Scientist: The target is a DUF4286 family protein from an Acidobacteriota bacterium, possibly just one domain of it, and the binder is a nanobody.

Target: MAQIYEVTAVVAEERTAEWETYMADEHIPDVLATGYFAAAFFAKEGNTYTIAYHVDTPEDIDRYLAEHATRLRADVVQRFGDSVQTSRRVLEIVKLSPGK

Starting nanobody: QVQLVESGGGSVQPGGSLRLSCVVSGYTYSRYISGWFRQVPGKGLEWVSGINYKSGTTYYADSVKGRFTISQDNAKNTVYLQMNSLKPEDTAMYYCAAIVLEEDPPPDYDYWGKGTQVTVSS

Predicted structure:
């Protein structure tokens, strides 16, 4: 049963360009390199960002969280500290429907 | 405020058993994974085992699979690690940790205990 691991980040306005570069070039690739995610979608509205990671099974997200999330979350905190506030949830994919 | 307190460490001979306990206090609404990490002095943290708080699904590092069993008693807010067939390479400080998820935007936190020492020597 496929899942979305959704991360929401609110970023200090003066650091959004740095955040976008860090996320696109370093952090998201590092998360994908764990092998637990099939894809990532990185989007924004103003200074609020969403990263949606596609996960093939609930066990994959559980293993990612258990094995890697502490380290990868710590990287964000070390780099950005209070300039970024994040929250997370896991969503069950009910259906993927093509638009045509 | 969330606190994690480990206990049950000690010294045993190779082949022996220990049971670690981790008592969680200060309730966390969004706790998702509870787990155990270990660290040999001068080395990085090694993930050992995890349990999904809600489903009870368990996960193990290959180095401990078949020898260690994680469990939880959610009525007592306690996570256990039963360690059997202990080897000298299992000697480490063992830490309990909780990984959280939040639906609202407070900062996410990792919660860690202070550790309990396990020593396996002849």
């Amino acid at each position: 049963m496929a899942q979305i691991y959704e991360v929401t980040a609110v970023v200090a306005e003066e650091r959004t360009a740095e955040w976008e570069t860090y996320m696109a070039d370093e952090h998201i690739p590092d998360v994908l390199a764990t092998g637990y995610f099939a894809a990532a979608f990185f989007a924004k509205e103003g200074n609020t960002y969403t990263i949606a990671y596609h996960v093939d099974t609930p066990e994959d997200i559980d293993r990612y969280l258990a094995e890697h999330a502490t380290r990868l979350r710590a990287d964000v905190v070390q780099r950005f500290g209070d300039s970024v506030q994040t929250s997370r949830r896991v969503l069950e994919i009910v259906k993927l429907s093509p638009g045509k | 405020q969330v606190q994690l307190v480990e206990s049950g460490g000690g010294s045993v001979q190779p082949g022996g058993s220990l049971r670690l306990s981790c008592v969680v206090s200060g309730y966390t609404y969004s706790r998702y994974i509870s787990g155990w990490f270990r660290q040999v002095p001068g080395k990085g943290l090694e993930w050992v085992s995890g349990i999904n708080y809600k489903s009870g699904t368990t996960y193990y590092a290959d180095s401990v699979k078949g020898r260690f069993t994680i469990s939880q008693d959610n009525a007592k807010n306690t996570v256990y690690l039963q360690m059997n067939s202990l080897k000298p390479e299992d000697t480490a400080m063992y830490y309990c940790a909780a990984i959280v998820l939040e639906e609202d935007p407070p900062p996410d936190y990792d919660y860690w205990g202070k550790g309990t020492q396990v020593t396996v020597s002849s």

Where is the site?

Colleague: It spans a helical stretch, target residues 58 to 77, and a neighboring strand. Binder I33, W47, N52 and Y59 meet the helix around target D62 and A66, while the CDR3 loop reaches target L65, R73, R88 and V90. Numbering is sequential, not by an antibody scheme. All structures and binding effects here are predictions, not experimental findings.

Scientist: Each trial swaps binder residues in the incumbent, the best design so far. Is Y32→R with L101→P bad news for binding?

Colleague: Yes, predicted binding suffers. Binder Y32 in CDR1 has no steady contact, while L101 in CDR3 rests on target V90. The variant has no reliable placement, and neither swap can be blamed alone.

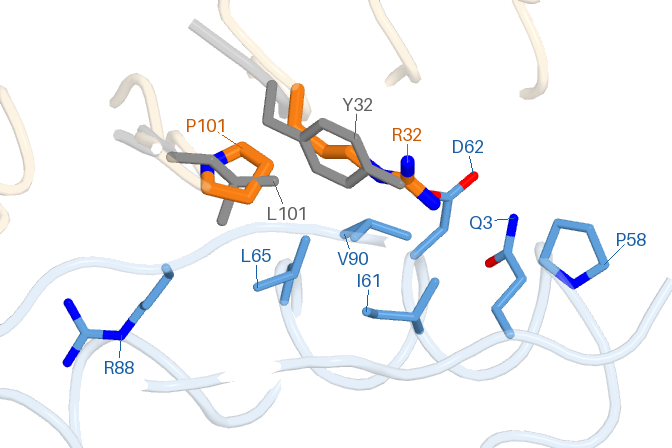
Y32→R and L101→P near target D62, L65, R88 and V90, with old side chains gray, new ones orange and target residues blue. In every panel, a dashed line is a polar contact in that particular model; only those that persist from model to model count as bonds in the text.

Scientist: Judge I33→W with E103→A: does binding drop?

Colleague: Yes, it is predicted to drop. Binder I33 in CDR1 nestles against target D62, L65 and A66, whereas E103 in CDR3 only grazes the strand. Tryptophan may crowd the helix, but the variant's position is too uncertain to tell.

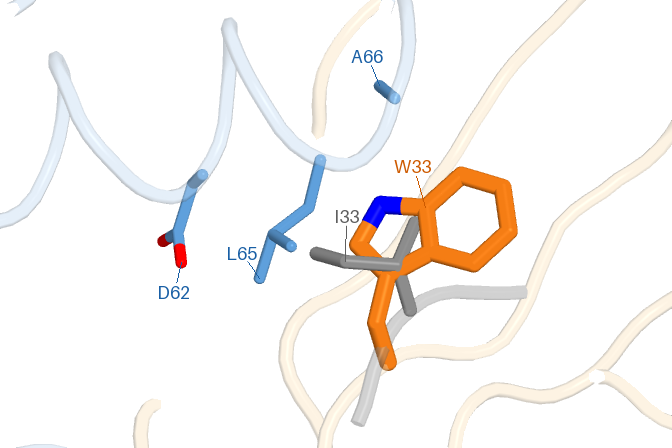
I33→W beside target D62, L65 and A66.

Scientist: Tag I99→V as better, worse or a tie.

Colleague: Better, by prediction, so it becomes the incumbent. Both side chains lie against target L65, so that contact doesn't explain the gain. Being one carbon smaller, valine may let CDR3 settle more comfortably.

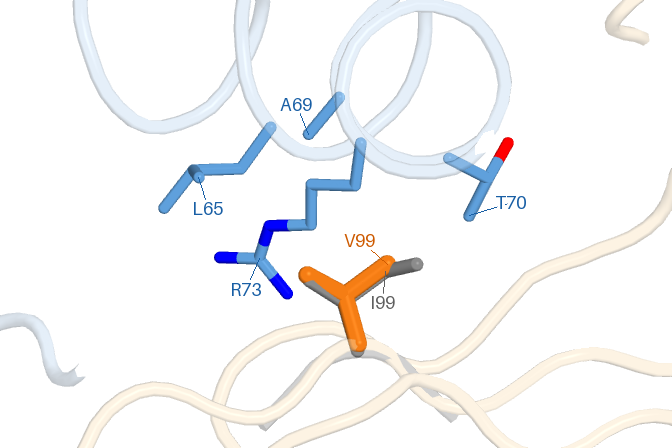
I99→V with target L65, A69, T70 and R73.

Scientist: Is Y32→N likely to make the binder stickier?

Colleague: No, it is expected to be far less sticky. In the incumbent, binder Y32 now leans on target L65. Short, polar asparagine probably cannot cover that leucine, and no convincing complex emerges.

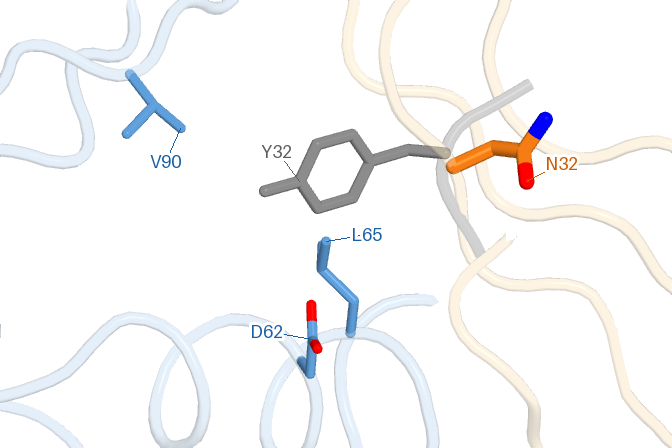
Y32→N near target D62, L65 and V90.

Scientist: How does L101→P fare by itself against the incumbent?

Colleague: Far worse in the predictions. Binder L101 now touches target L65 and R88, and with proline there is no dependable fit. Proline shortens the side chain's reach and constrains the backbone; either could matter.

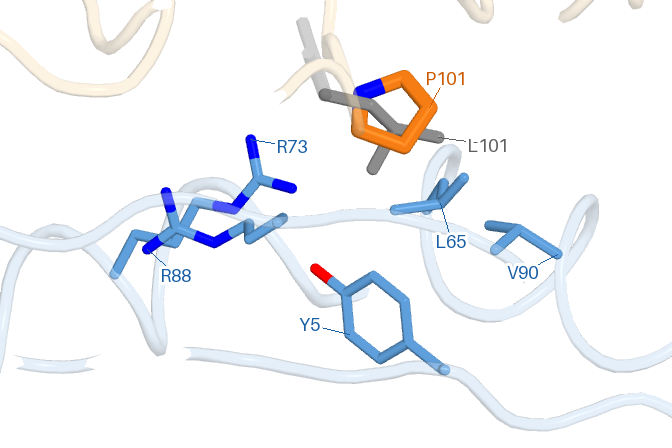
L101→P among target Y5, L65, R73, R88 and V90.

Scientist: Is the variant with L101→Q and E102→V a stronger binder?

Colleague: No, it is modelled as much weaker, with no settled position. Binder E102 in CDR3 only brushes target R88. I suspect polar glutamine replaces leucine poorly against target L65, though the swaps aren't separated.

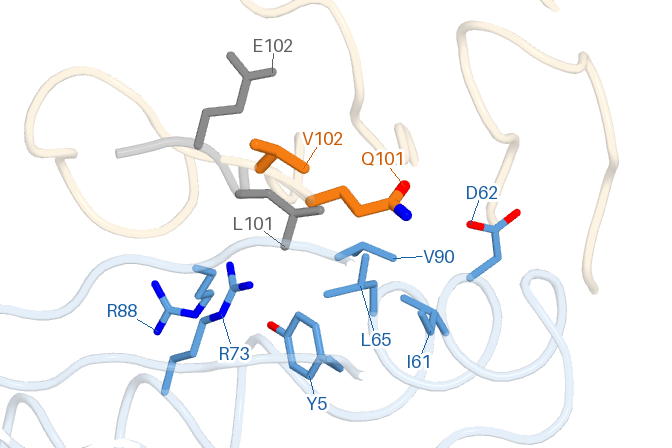
L101→Q and E102→V near target L65, R73, R88 and V90.

Scientist: Is L101→G bad news?

Colleague: Yes, predicted binding suffers badly, and the placement becomes uncertain. Glycine removes the side chain that meets target L65 and R88. Since flexible glycine and rigid proline both lose, the missing leucine packing is a plausible common cause.

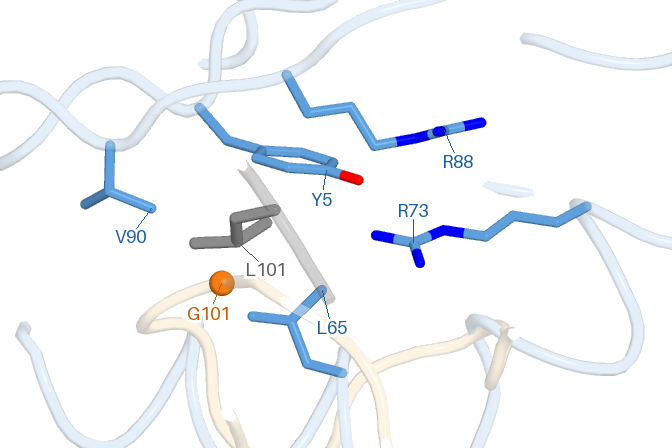
L101→G laid onto the earlier design's pose, with target L65, R88 and V90.

Scientist: Judge Y32→V with L101→F: does binding drop?

Colleague: Yes, steeply, in the prediction. Both original residues touch target L65, and the variant finds no clear seat. The replacements are hydrophobic, which suggests that greasiness alone is not enough around that leucine.

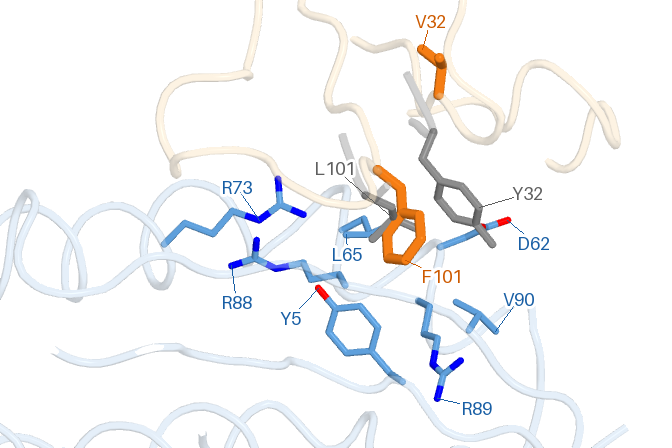
Y32→V and L101→F near target D62, L65, R88 and V90.

Scientist: Better, worse or tie for N52→K with L101→W?

Colleague: Predicted worse, by a wide margin. Binder N52 in CDR2 hydrogen-bonds to target D62. Lysine offers a complementary charge but may be too long, and tryptophan may overfill the space by target L65 and R88. Without a trustworthy structure, both remain guesses.

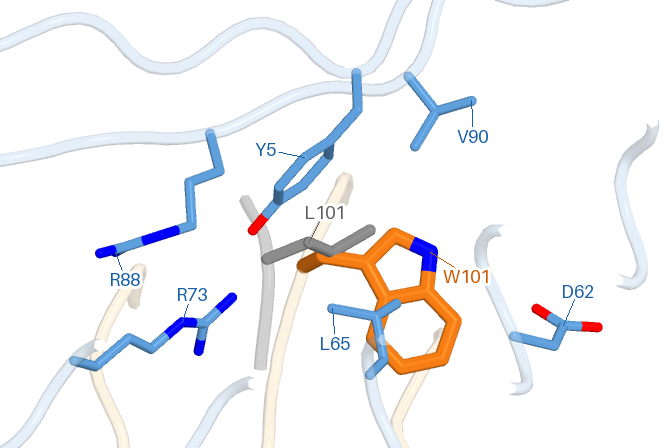
L101→W among target Y5, L65, R73, R88 and V90.

Scientist: Is E103→S likely to make it stickier?

Colleague: No, predicted binding is about unchanged, and the incumbent stays. Binder E103 rests on target S87, while serine just skims T86, S87 and R88. The glutamate apparently contributes little.

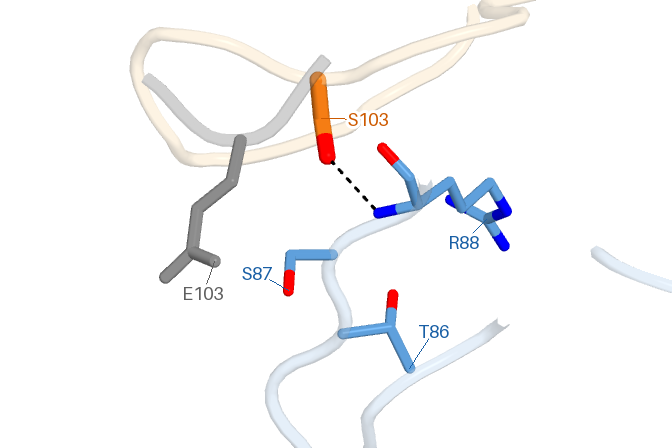
E103→S beside target T86, S87 and R88.

Scientist: How does I33→L with L101→Y fare?

Colleague: Much worse, as computed, with no reliable pose. One swap shifts the branch point of a side chain against target D62, L65 and A66. The other puts an aromatic ring where leucine meets target L65 and R88. Either could spoil a close fit.

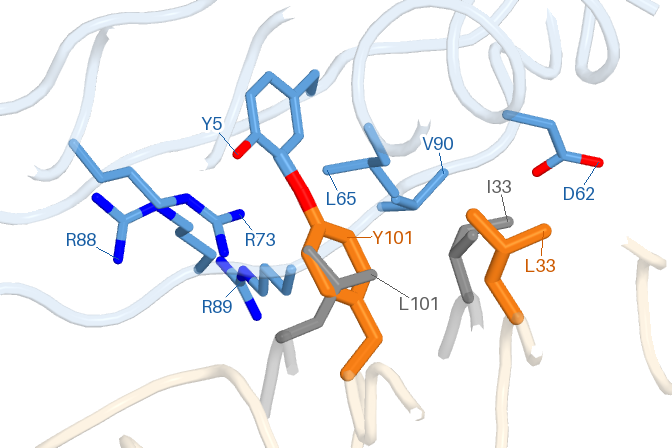
I33→L and L101→Y near target D62, L65, R88 and V90.

Scientist: Is the E102→N variant a stronger binder?

Colleague: Yes, it is predicted to be stronger, and it takes over as incumbent. Glutamate hardly reaches target R88, despite their opposite charges. With asparagine, the binder's backbone hydrogen-bonds to the backbone of R88. The shorter, neutral side chain may help the loop line up along the strand.

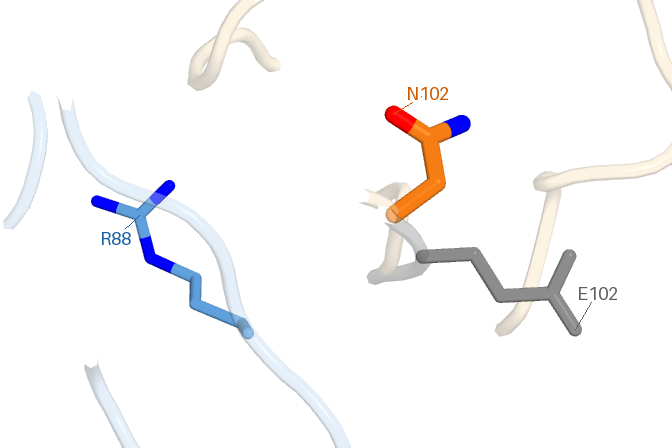
E102→N beside target R88.

Scientist: Is I33→L with Y59→M bad news?

Colleague: Yes, predicted binding falls sharply. Binder L33 keeps target D62 and A66 and adds L65. In CDR2, binder M59 still touches target D62 and R63 and gains A66, but loses target E59 and the tyrosine's hydrogen bond to D62. Binder V100 also loses its backbone hydrogen bond to target R73. The added packing seems not to repay those losses, though neither swap is isolated.

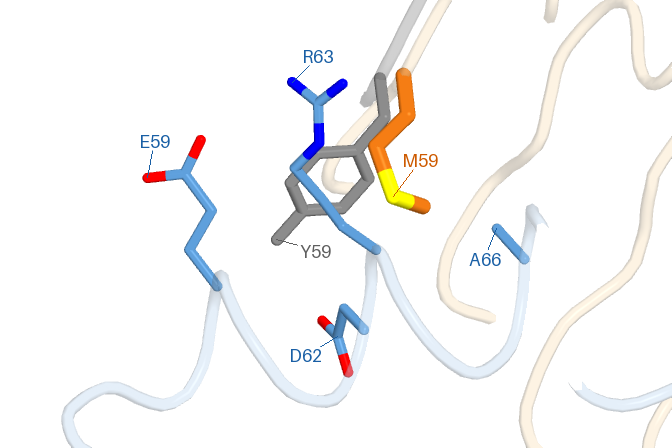
Y59→M with target E59, D62, R63 and A66.

Scientist: Judge Y32→R with P106→T: does binding drop?

Colleague: No, predicted binding climbs, and both swaps join the incumbent. Binder R32 is long enough to keep touching target L65 while forming a salt bridge with D62. In CDR3, P106 only grazes the strand, whereas T106 makes a backbone-to-backbone hydrogen bond with target T86; threonine has the amide hydrogen that proline lacks. Binder L101 gains packing on target L65, N102 bonds to the backbone of target T86, and P105 meets target Q85. The credit can't be divided, but arginine's earlier loss may have come from its partner, L101→P.

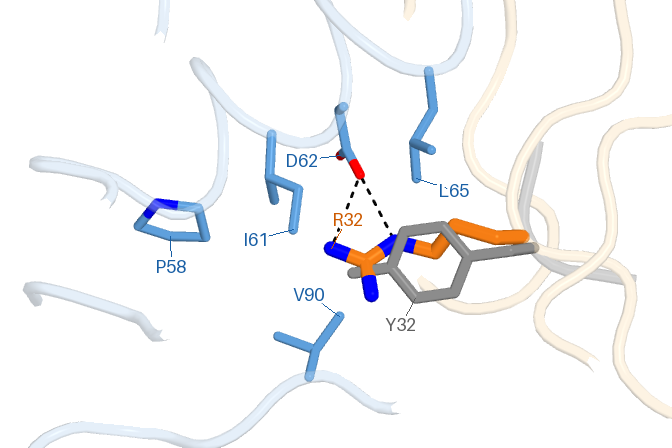
Y32→R near target P58, I61, D62, L65 and V90.

Scientist: Tag Y59→H with T106→L: better, worse or tie?

Colleague: Far worse, by prediction, and its placement is unclear. Histidine may fall short of target D62, which the binder's tyrosine reaches with its hydroxyl. Leucine could in principle keep the backbone bond to target T86, but might disturb the loop. Either swap could be responsible.

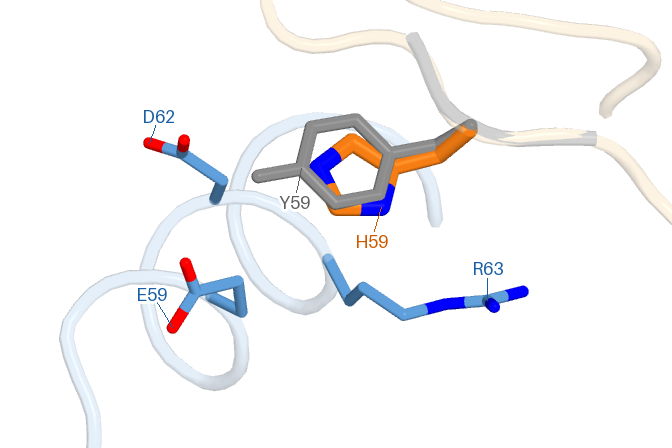
Y59→H laid onto the earlier design's pose, with target E59, D62 and R63.

Scientist: Is R31→I with S55→T likely to make the binder stickier?

Colleague: Yes, it is predicted to be stickier, so both are kept. Neither position, in CDR1 and CDR2 respectively, touches the target steadily before or after. Elsewhere, binder Y109 gains packing on target R73 and R88, and binder K65 no longer sits near the like charge of target R63, though binder D108 loses its salt bridge to target R88. Any effect seems indirect, and the contacts don't show how it arises.

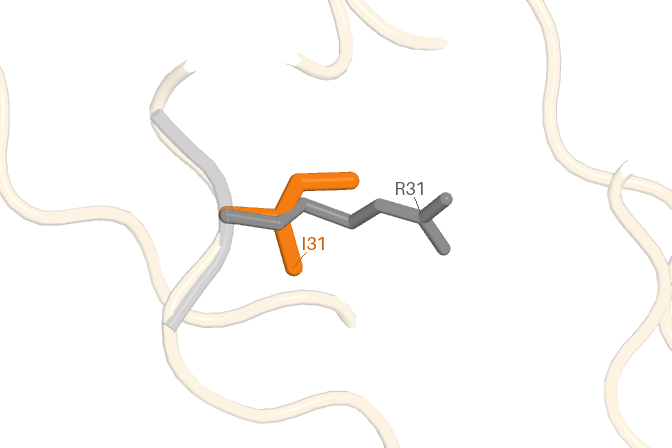
R31→I, with no target residue close enough to be drawn.

Scientist: Which design is best overall?

Colleague: That one, carrying R31→I, Y32→R, S55→T, I99→V, E102→N and P106→T. It is predicted to bind far better than the start, with a confidently modelled interface.

Final nanobody: QVQLVESGGGSVQPGGSLRLSCVVSGYTYSIRISGWFRQVPGKGLEWVSGINYKTGTTYYADSVKGRFTISQDNAKNTVYLQMNSLKPEDTAMYYCAAVVLNEDPTPDYDYWGKGTQVTVSS

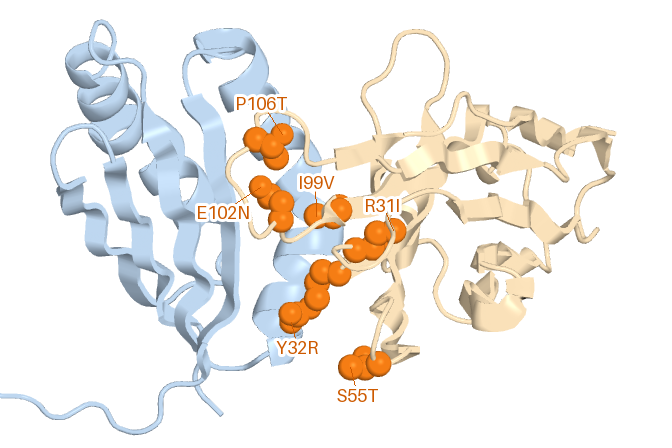
The final complex, with the target pale blue, the binder pale orange and side chains that differ from the start as orange spheres.

Scientist: So what does this target want from a binder?

Colleague: The predictions favor a snug, mostly aliphatic cover for target L65, made by binder I33, V99, L101 and the stem of R32. Target D62 suits a positive charge and hydrogen-bond donors, supplied by binder R32, N52 and Y59. Along the strand, they favor backbone pairing with target R88 and T86, through a short, neutral asparagine at binder 102 and a residue with a free amide hydrogen, here threonine, at 106.

Target R73 is held by the backbone of binder V100, the ring of Y109 and the negative charge of D110. Binder W47 covers target A66 and E67, and W112 covers target T70. Those five binder positions go untested, while 103 tolerates serine.

The predictions argue most against replacing binder L101: every variant that does so loses, although only proline and glycine are tried alone. Avoid asparagine at 32 too, and be cautious with binder I33, N52 and Y59, whose replacements appear only in losing pairs.